# Reshaping a minibinder against ANT(2'')-Ia

The bacterial aminoglycoside nucleotidyltransferase ANT(2'')-Ia poses a mixed chemical problem: its site sets aromatic rings beside clusters of acidic side chains. A binder has to cover the rings without leaving nearby charges buried and unpaired.

Target sequence: MNDLHLALLGSLLRAADRRRLPLWIGGGWAIDARLGRITRPHDDLDLTFPGERRAEFEEMITELGGQVGEETDYGFLAEVRGVLLDCEPAWWTGHAYEVTGAPRGACPEQAEGQLGDLRLRCSSWEAVAWDYLYYGDEVPVSQWPAKHHHSYALVRAALGDEAMERLRVAFSAHRTP

Starting binder, 75 residues: MTLAELIKYYRENGVSSSEIYLILINLLIRDGFSEEEIFEEIAAAAKEQGISISKEEFEKLYDIAIFSRRYRLLR

A model of the two together, with the target as the first chain:
């Protein structure tokens, strides 16, 4: 399962590099990439792509034998080699790509993750933490599956209590109109 | 890059005016600008690019930015 995801991720990154199309891995895979080790089984690939280049990214998926699927409120789902891709746009600000509603620096230009020989761009620790804050807003923490408790604990450990508290304060302000 | 230059960039990349304004609104909300400040900044930037946004169109897009769930929820 993870071997299939890693092989596909390598194929996606090579195809994107040929197009000079930056991609960022998100979610649980971003955590593992930033830690440099696989910490649990993963079910899908969370990808962030340049929103103004969406058609190019969809073409890339199709060229890899994948199928673009359901439109979501934020982006779209796709499937390649039986692996679900959960695709979310980032938008160019003049100096960096940013994800709507996420903290600054969600899409670091440098490839900061490592999985085996694969070096890759991935969501910042703050952006991953922000995803868990959104999830907690929709799903009570007591109802979280074990994988999310596991992953959120790793994120909190990486950021530390002070940074996490700053993010919680910022998130509360962000959610209050 | 200025907001006007960013509008130009997105127009050149075929992004619709409505989506461009949503992108800019979300960036300025994150940076802590008030609704009135955001309208002023975007209207001025649009004017520099030879286009305009009405207050009514802006308010509709601002409501979408505030109330829409346009973010990825963990699976």
């Amino acid at each position: 399962m993870n071997d299939l995801h890693l092989a596909l991720l390598g194929s996606l990154l090579r195809a994107a590099d040929r197009r000079r199309l930056p991609l960022w891995i998100g979610g649980g895979w971003a955590i593992d990439a930033r830690l440099g080790r696989i910490t649990r089984p993963h079910d899908d690939l969370d990808l962030t792509f340049p929103g103004e280049r969406r058609a190019e990214f969809e073409e890339m998926i199709t060229e890899l034998g994948g199928q673009v699927g359901e439109e979501t409120d934020y982006g779209f789902l796709a499937e390649v080699r039986g692996v679900l891709l959960d695709c979310e746009p980032a938008w160019w600000t003049g100096h960096a790509y940013e994800v709507t509603g996420a903290p600054r620096g969600a899409c670091p230009e440098q490839a900061e993750g490592q999985l085996g020989d694969l070096r890759l761009r991935c969501s910042s620790w703050e952006a991953v933490a922000w995803d868990y804050l959104y999830y907690g807003d929709e799903v009570p923490v007591s109802q979280w599956p074990a994988k999310h408790h596991h992953s959120y604990a790793l994120v909190r450990a990486a950021l530390g209590d002070e940074a996490m508290e700053r993010l919680r304060v910022a998130f509360s302000a962000h959610r209050t109109p | 890059m200025t907001l006007a230059e960013l509008i130009k960039y997105y127009r050149e990349n075929g992004v619709s005016s409505s989506e461009i304004y949503l992108i800019l609104i979300n960036l300025l909300i994150r940076d802590g600008f008030s609704e009135e400040e955001i309208f002023e900044e975007i209207a001025a930037a649009a004017k520099e690019q030879g286009i305009s946004i009405s207050k009514e169109e802006f308010e509709k897009l601002y409501d979408i930015a505030i109330f829409s769930r346009r973010y990825r929820l963990l699976r």

All structures and outcomes here were computed, and none was checked by experiment.

The binder's first two helices lay against the target's loops around Trp91, while its C-terminal tail reached toward the target's Asp86, Glu88 and Tyr135. Each candidate added swaps to the current lead, the best design so far. Throughout, swapped residues are the binder's, and the partners they touch are the target's.

## L27F and R72K

Leu27 packed against the target's Thr93. Arg72, in the tail, formed a salt bridge with Glu88 and hydrogen bonds to Leu47, Thr48 and Asp86. Together, the swaps seemed to favor predicted binding, and this candidate became the current lead.

Phe27 spread across Trp91, Thr93, Glu98 and Thr100, while Lys72 gave up the hydrogen bonds but kept the salt bridge. The ring's broader coverage plausibly helped, though neither swap was tested alone.

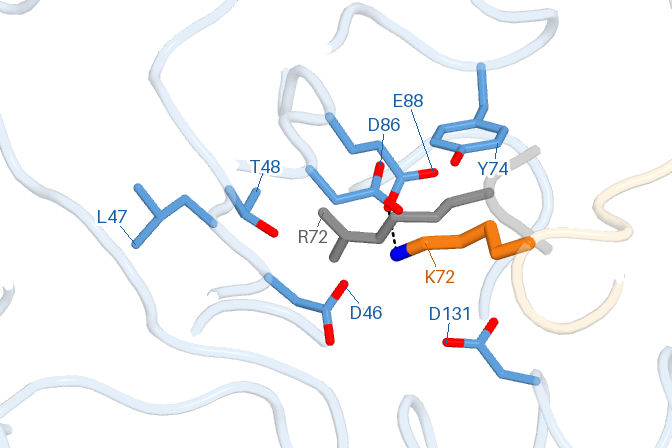
R72K near the target's Asp46, Asp86 and Glu88, with the old side chain gray, the new one orange and target residues blue. In every panel, a dashed line is a polar contact in that particular model; the text counts only contacts that most of the models share.

## Y9M, Y10L and I23V

In helix 1, Tyr9 hydrogen-bonded to the target's Glu52, and Tyr10 to the backbone of Trp92. Tyr10 and Ile23 both leaned on Trp91. With these swaps, the model suggested, the binder might well bind far less avidly, so the lead stood.

No reliable pose emerged. Methionine and leucine cannot replace a tyrosine's hydroxyl, so lost hydrogen bonds were a possible cause.

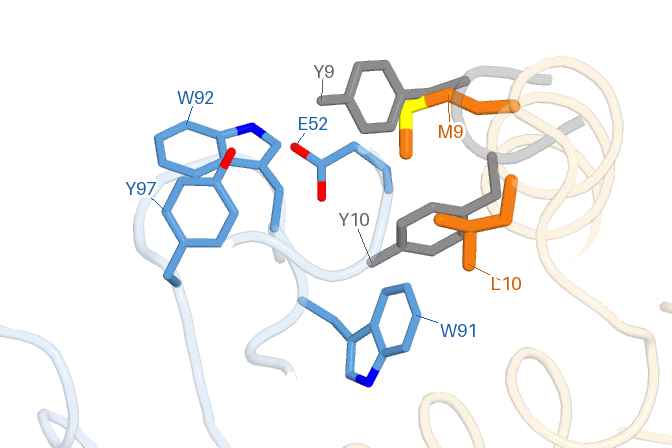
Y10L and Y9M beside the target's Glu52, Trp91 and Trp92.

## R30P and R70A

Arg30, in helix 2, paired with the target's Glu98, and the tail's Arg70 with Glu88 and Asp131. According to the prediction, this variant bound far worse than the current lead, and it was dropped.

Pro30 made no lasting contact, and Ala70 touched only Asp73. Both positions lost their salt bridges, and proline probably also strained the helix.

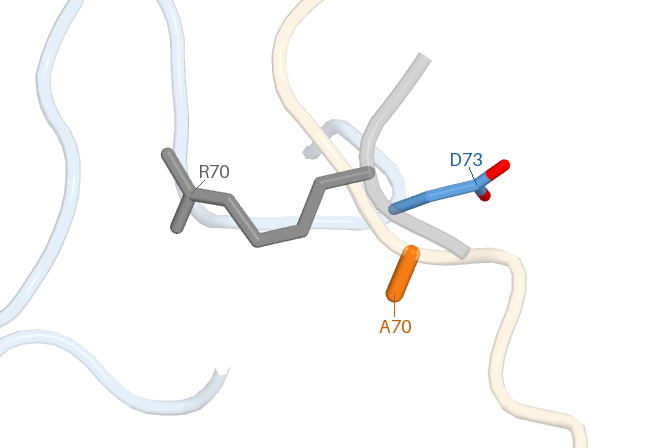
R70A near the target's Asp73, with the old binder laid onto the new pose.

## V15D, R70V and Y71R

Val15 sat against the target's Glu52 and Trp91, Arg70 bridged Glu88 and Asp131, and Tyr71 hydrogen-bonded to Glu138. Placed in the current lead, the trio appeared highly unfavorable to modelled binding and was discarded.

The binder found no dependable placement. An aspartate beside Glu52 could have caused repulsion, but the tail swaps may also have contributed.

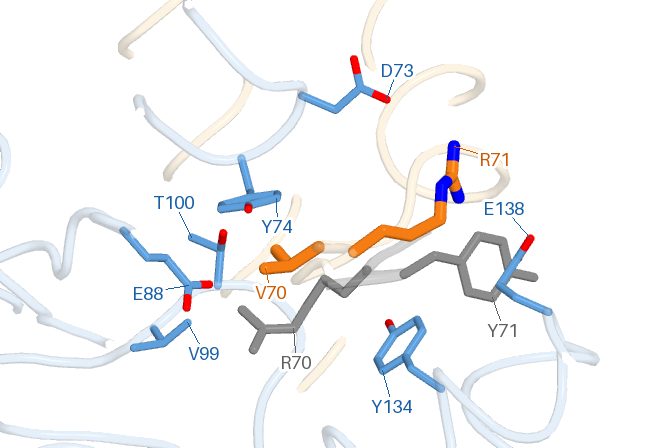
R70V and Y71R amid the target's Glu88, Tyr134 and Glu138.

## F27Y and R70N

Phe27 covered the target's patch around Trp91 and Thr93, and Arg70 paired with Glu88 and Asp131. With this pair, the binder was expected to bind much less avidly, leaving the lead unchanged.

Tyr27 hydrogen-bonded to the backbone of Trp91 and Glu98, while Asn70 merely rested on Tyr134. Burying a hydroxyl may have cost more than the new bonds repaid, although the lost salt bridges clouded that reading.

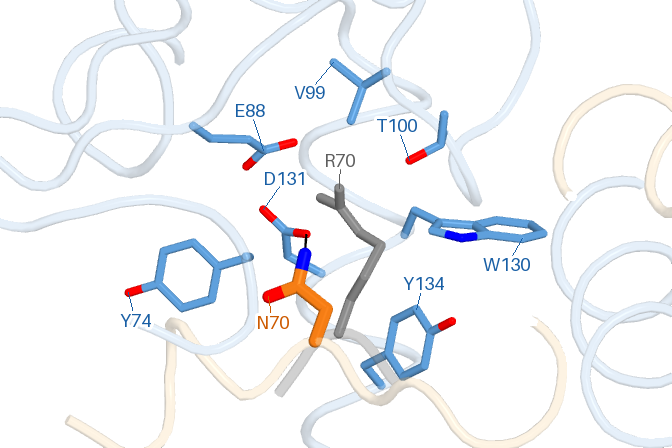
R70N near the target's Glu88, Asp131 and Tyr134.

## E19W and D31Q

In helix 2, Glu19 lay against the target's Trp91, and Asp31 formed a salt bridge with Arg104. The prediction had this variant binding far worse than the current lead, which was retained.

No convincing complex formed. Tryptophan may have crowded Trp91, and neutral glutamine could not supply the charge pair.

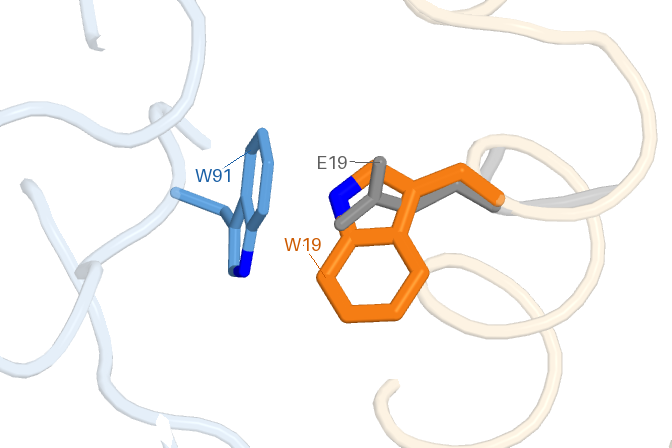
E19W beside the target's Trp91, with the variant laid onto the earlier design's pose.

## F27Y, I66Q and R69Q

Phe27 occupied the target's Trp91 patch, Ile66 touched Pro177, and Arg69 rested on Tyr134. These swaps looked strongly unfavorable to predicted binding and were not kept.

Tyr27 again bonded to the target's backbone, Gln66 only grazed Pro177, and Gln69 stayed on Tyr134. Two steep losses sharing F27Y cast suspicion on its hydroxyl without isolating it.

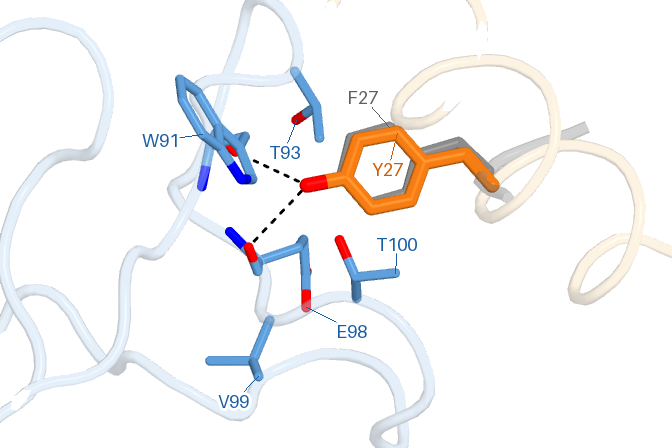
F27Y among the target's Trp91, Thr93, Glu98 and Thr100.

## Y9H, D63E and R70L

Tyr9 contacted the target's Glu52 and Trp92, Asp63 had no regular partner, and Arg70 bridged Glu88 and Asp131. With these swaps, the modelled binder might well bind much as before, so the lead stayed.

His9 preserved both contacts, including the Glu52 hydrogen bond, Glu63 remained unengaged, and Leu70 settled on Tyr74. Arg70's salt bridges were apparently dispensable here, so their loss alone hardly explained the earlier setbacks.

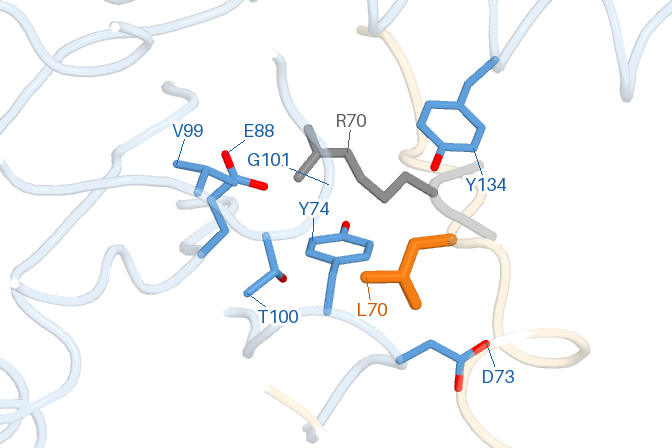
R70L near the target's Tyr74, Glu88 and Tyr134.

## R30Y and Y71G

Arg30 paired with the target's Glu98 despite lying near positively charged Arg104, and Tyr71 touched Tyr134 and Glu138. According to the prediction, the variant bound worse than the current lead and was set aside.

Tyr30 shifted toward Pro103, Trp130 and His174, while Gly71 made only glancing contact. The new packing perhaps failed to replace the salt bridge, and glycine may have loosened the tail.

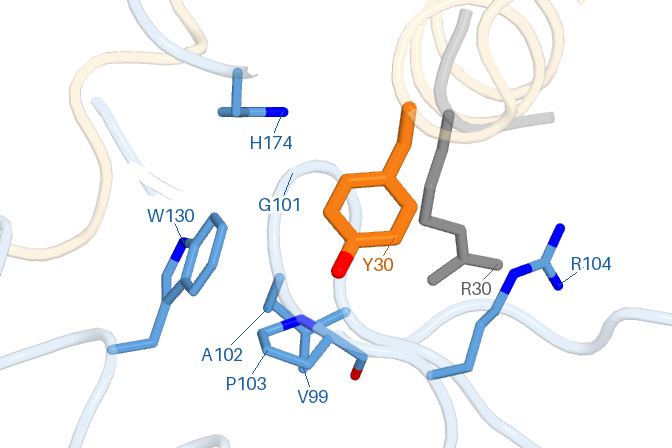
R30Y near the target's Pro103, Arg104, Trp130 and His174.

## Y9H and L74M

Tyr9 hydrogen-bonded to the target's Glu52, and the binder's Leu74 lay against Tyr135 and Glu138. The pair seemed favorable to computed binding, and both swaps entered the current lead.

His9 kept the hydrogen bond, while Met74 packed on Tyr135 and Val139. Flexible methionine plausibly found a more hydrophobic seat. Y9H had already appeared in a neutral candidate, which pointed toward L74M without proving it.

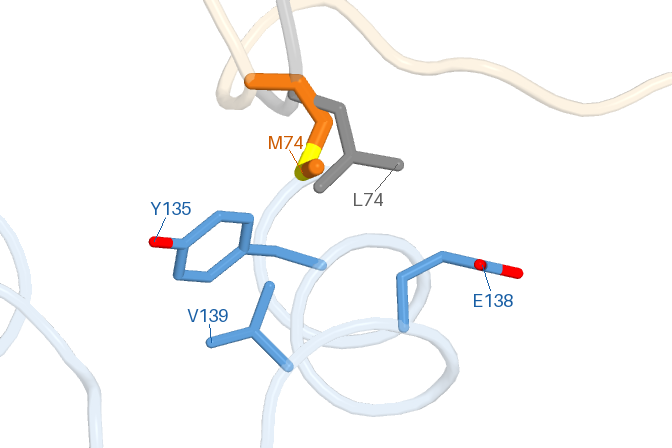
L74M beside the target's Tyr135, Glu138 and Val139.

## Y10T and I23M

Tyr10 packed on the target's Glu52 and Trp91 and bonded to Trp92's backbone, while Ile23 touched Trp91 and Thr100. With these swaps, the binder was predicted to bind far less avidly, and neither was kept.

The pose became uncertain, as it had when Tyr10 was replaced before. Threonine has a hydroxyl but probably lacked the reach to stand in for tyrosine.

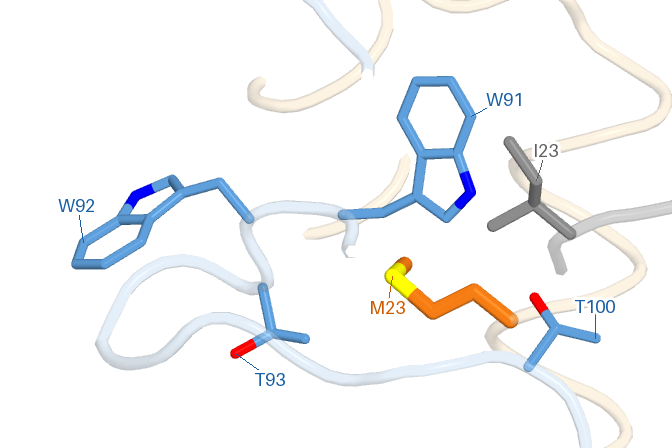
I23M near the target's Trp91 and Thr100.

## S68Y and R70W

Ser68 made a backbone hydrogen bond to the target's Arg175, and Arg70 paired with Glu88 and Asp131. In the prediction, this variant bound worse than the current lead, which held its place.

Tyr68 lost that bond and only brushed Tyr74, while Trp70 lay on Tyr134. The added bulk may have displaced the loop without gaining much packing.

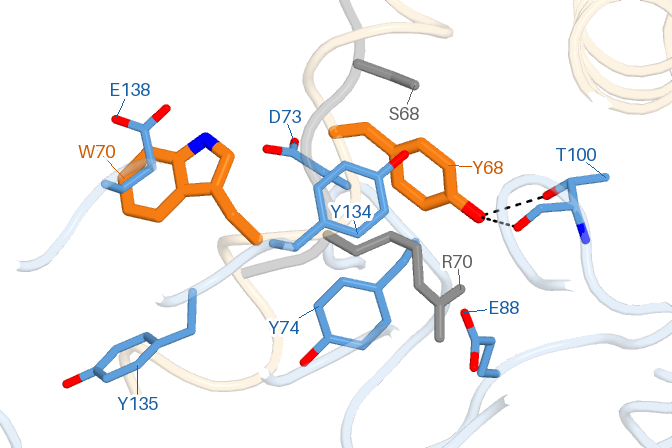
R70W and S68Y near the target's Tyr74, Glu88 and Tyr134.

## R30L, S68L and L73A

Arg30 paired with the target's Glu98, Ser68 bonded to Arg175, and Leu73 nestled among Asp131, Tyr132, Tyr135 and His148. The combination appeared unfavorable to predicted binding and was left behind.

Leu30 turned to Trp130 and His174, Leu68 skimmed Tyr134, and Ala73 lost steady contact. Vacating Leu73's largely aromatic pocket was probably costly, though all three positions lost interactions.

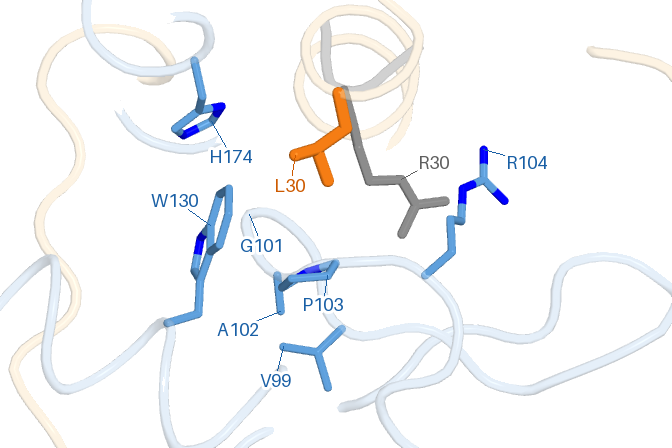
R30L near the target's Arg104, Trp130 and His174.

## L6M, V15I and Y71Q

Leu6 touched the target's Thr93, Val15 touched Trp91, and Tyr71 touched Glu138. With these swaps, the model indicated, the binder might well bind more avidly, and the candidate became the current lead.

Met6 and Ile15 kept their partners, while Gln71 scarcely reached Asp73 and Tyr74. The binder's Met1 and His9 gained packing on Trp92, and Met1 formed a backbone hydrogen bond with Thr93. A better-seated N-terminus may explain the gain, but no single swap could be credited.

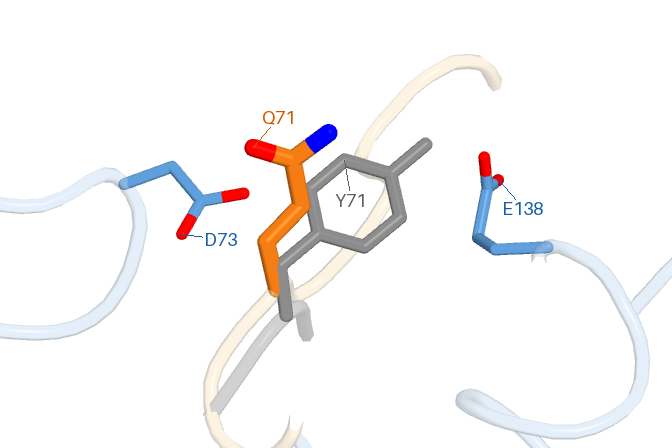
Y71Q near the target's Asp73 and Glu138.

## I23V and N26S

In helix 2, Ile23 packed on the target's Trp91 and Asn26 on Thr100. According to the prediction, the variant bound about as well as the current lead, which stayed.

Both smaller residues retained their partners. This tolerance suggested that I23V had not driven the earlier loss alongside Y9M and Y10L.

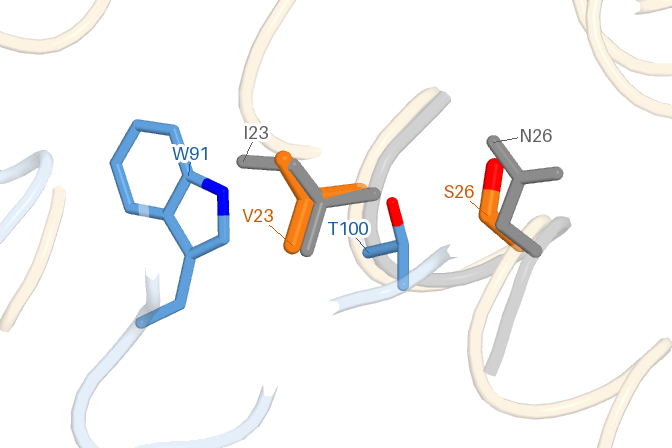
I23V and N26S beside the target's Trp91 and Thr100.

## R69E and Q71D

Arg69 formed a salt bridge with the target's Glu138, and Gln71 lay at the edge of Asp73 and Tyr74. The swaps seemed inconsequential for modelled binding and were not adopted.

Glu69 made a backbone hydrogen bond to Asp73 despite their like charges, and Asp71 hardly touched Tyr74. These positions were perhaps exposed enough for water to screen the added charge.

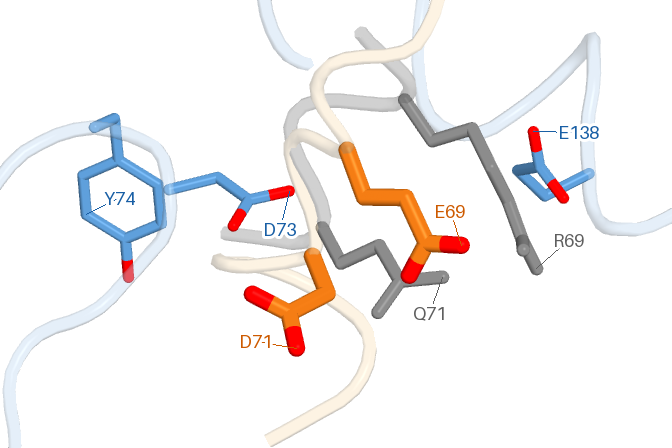
R69E and Q71D near the target's Asp73, Tyr74 and Glu138.

## I29V, R30P and Q71L

Ile29 touched the target's Pro177, Arg30 bonded to Glu98 and Ala102's backbone, and Gln71 grazed Asp73 and Tyr74. With these swaps, the binder was expected to bind less avidly, so the lead remained.

Val29 kept its contact and Leu71 reached Glu138, but Pro30 only brushed His174. Losing arginine's bonds and disturbing the helix were the likeliest costs.

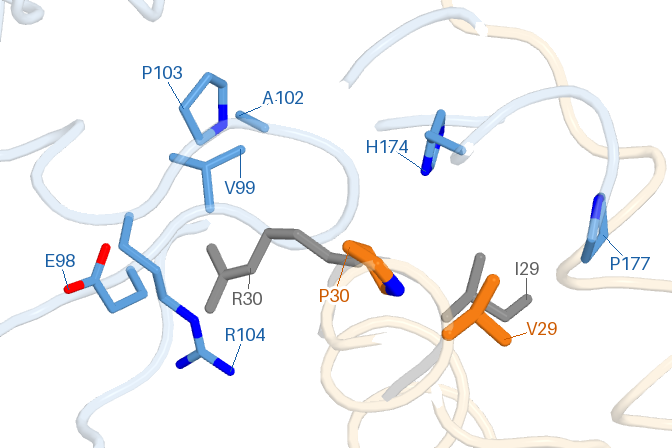
R30P and I29V near the target's Glu98, Arg104, His174 and Pro177.

## What this target wants from a binder

The best design carried L6M, Y9H, V15I, L27F, Y71Q, R72K and L74M. It was predicted to bind far better than the start, with a confidently modelled interface.

Final binder: MTLAEMIKHYRENGISSSEIYLILINFLIRDGFSEEEIFEEIAAAAKEQGISISKEEFEKLYDIAIFSRRQKLMR

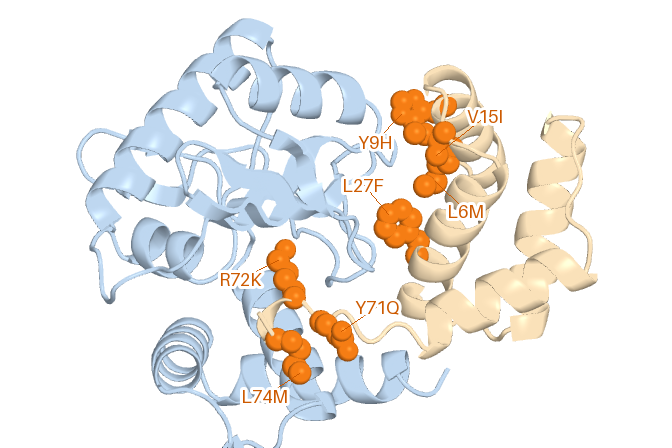
The final complex, with the target pale blue, the binder pale orange and side chains that differ from the start as orange spheres.

The predictions favored hydrophobic cover for the target's Trp91 and Thr93, supplied by the binder's Met6, Ile15, Phe27 and an isoleucine or valine at 23. Beside these, they favored Tyr10 reaching the backbone of the target's Trp92, and a hydrogen-bonding ring at 9 facing Glu52. The binder's Arg30 and Asp31 complemented the target's Glu98 and Arg104, and every candidate replacing either fared worse.

In the tail, the predictions favored Lys72 against the target's Glu88, Leu73 in the pocket by Tyr132 and His148, and Met74 on Tyr135 and Val139. Binder positions 69 to 71 accepted some substitutions, so not every salt bridge needed protecting.

They argued against smaller residues at binder positions 10 and 73, an acid at 15, tryptophan at 19, tyrosine at 27, proline at 30 and bulk at 68. Because swaps always came in groups, each of these preferences remains an inference.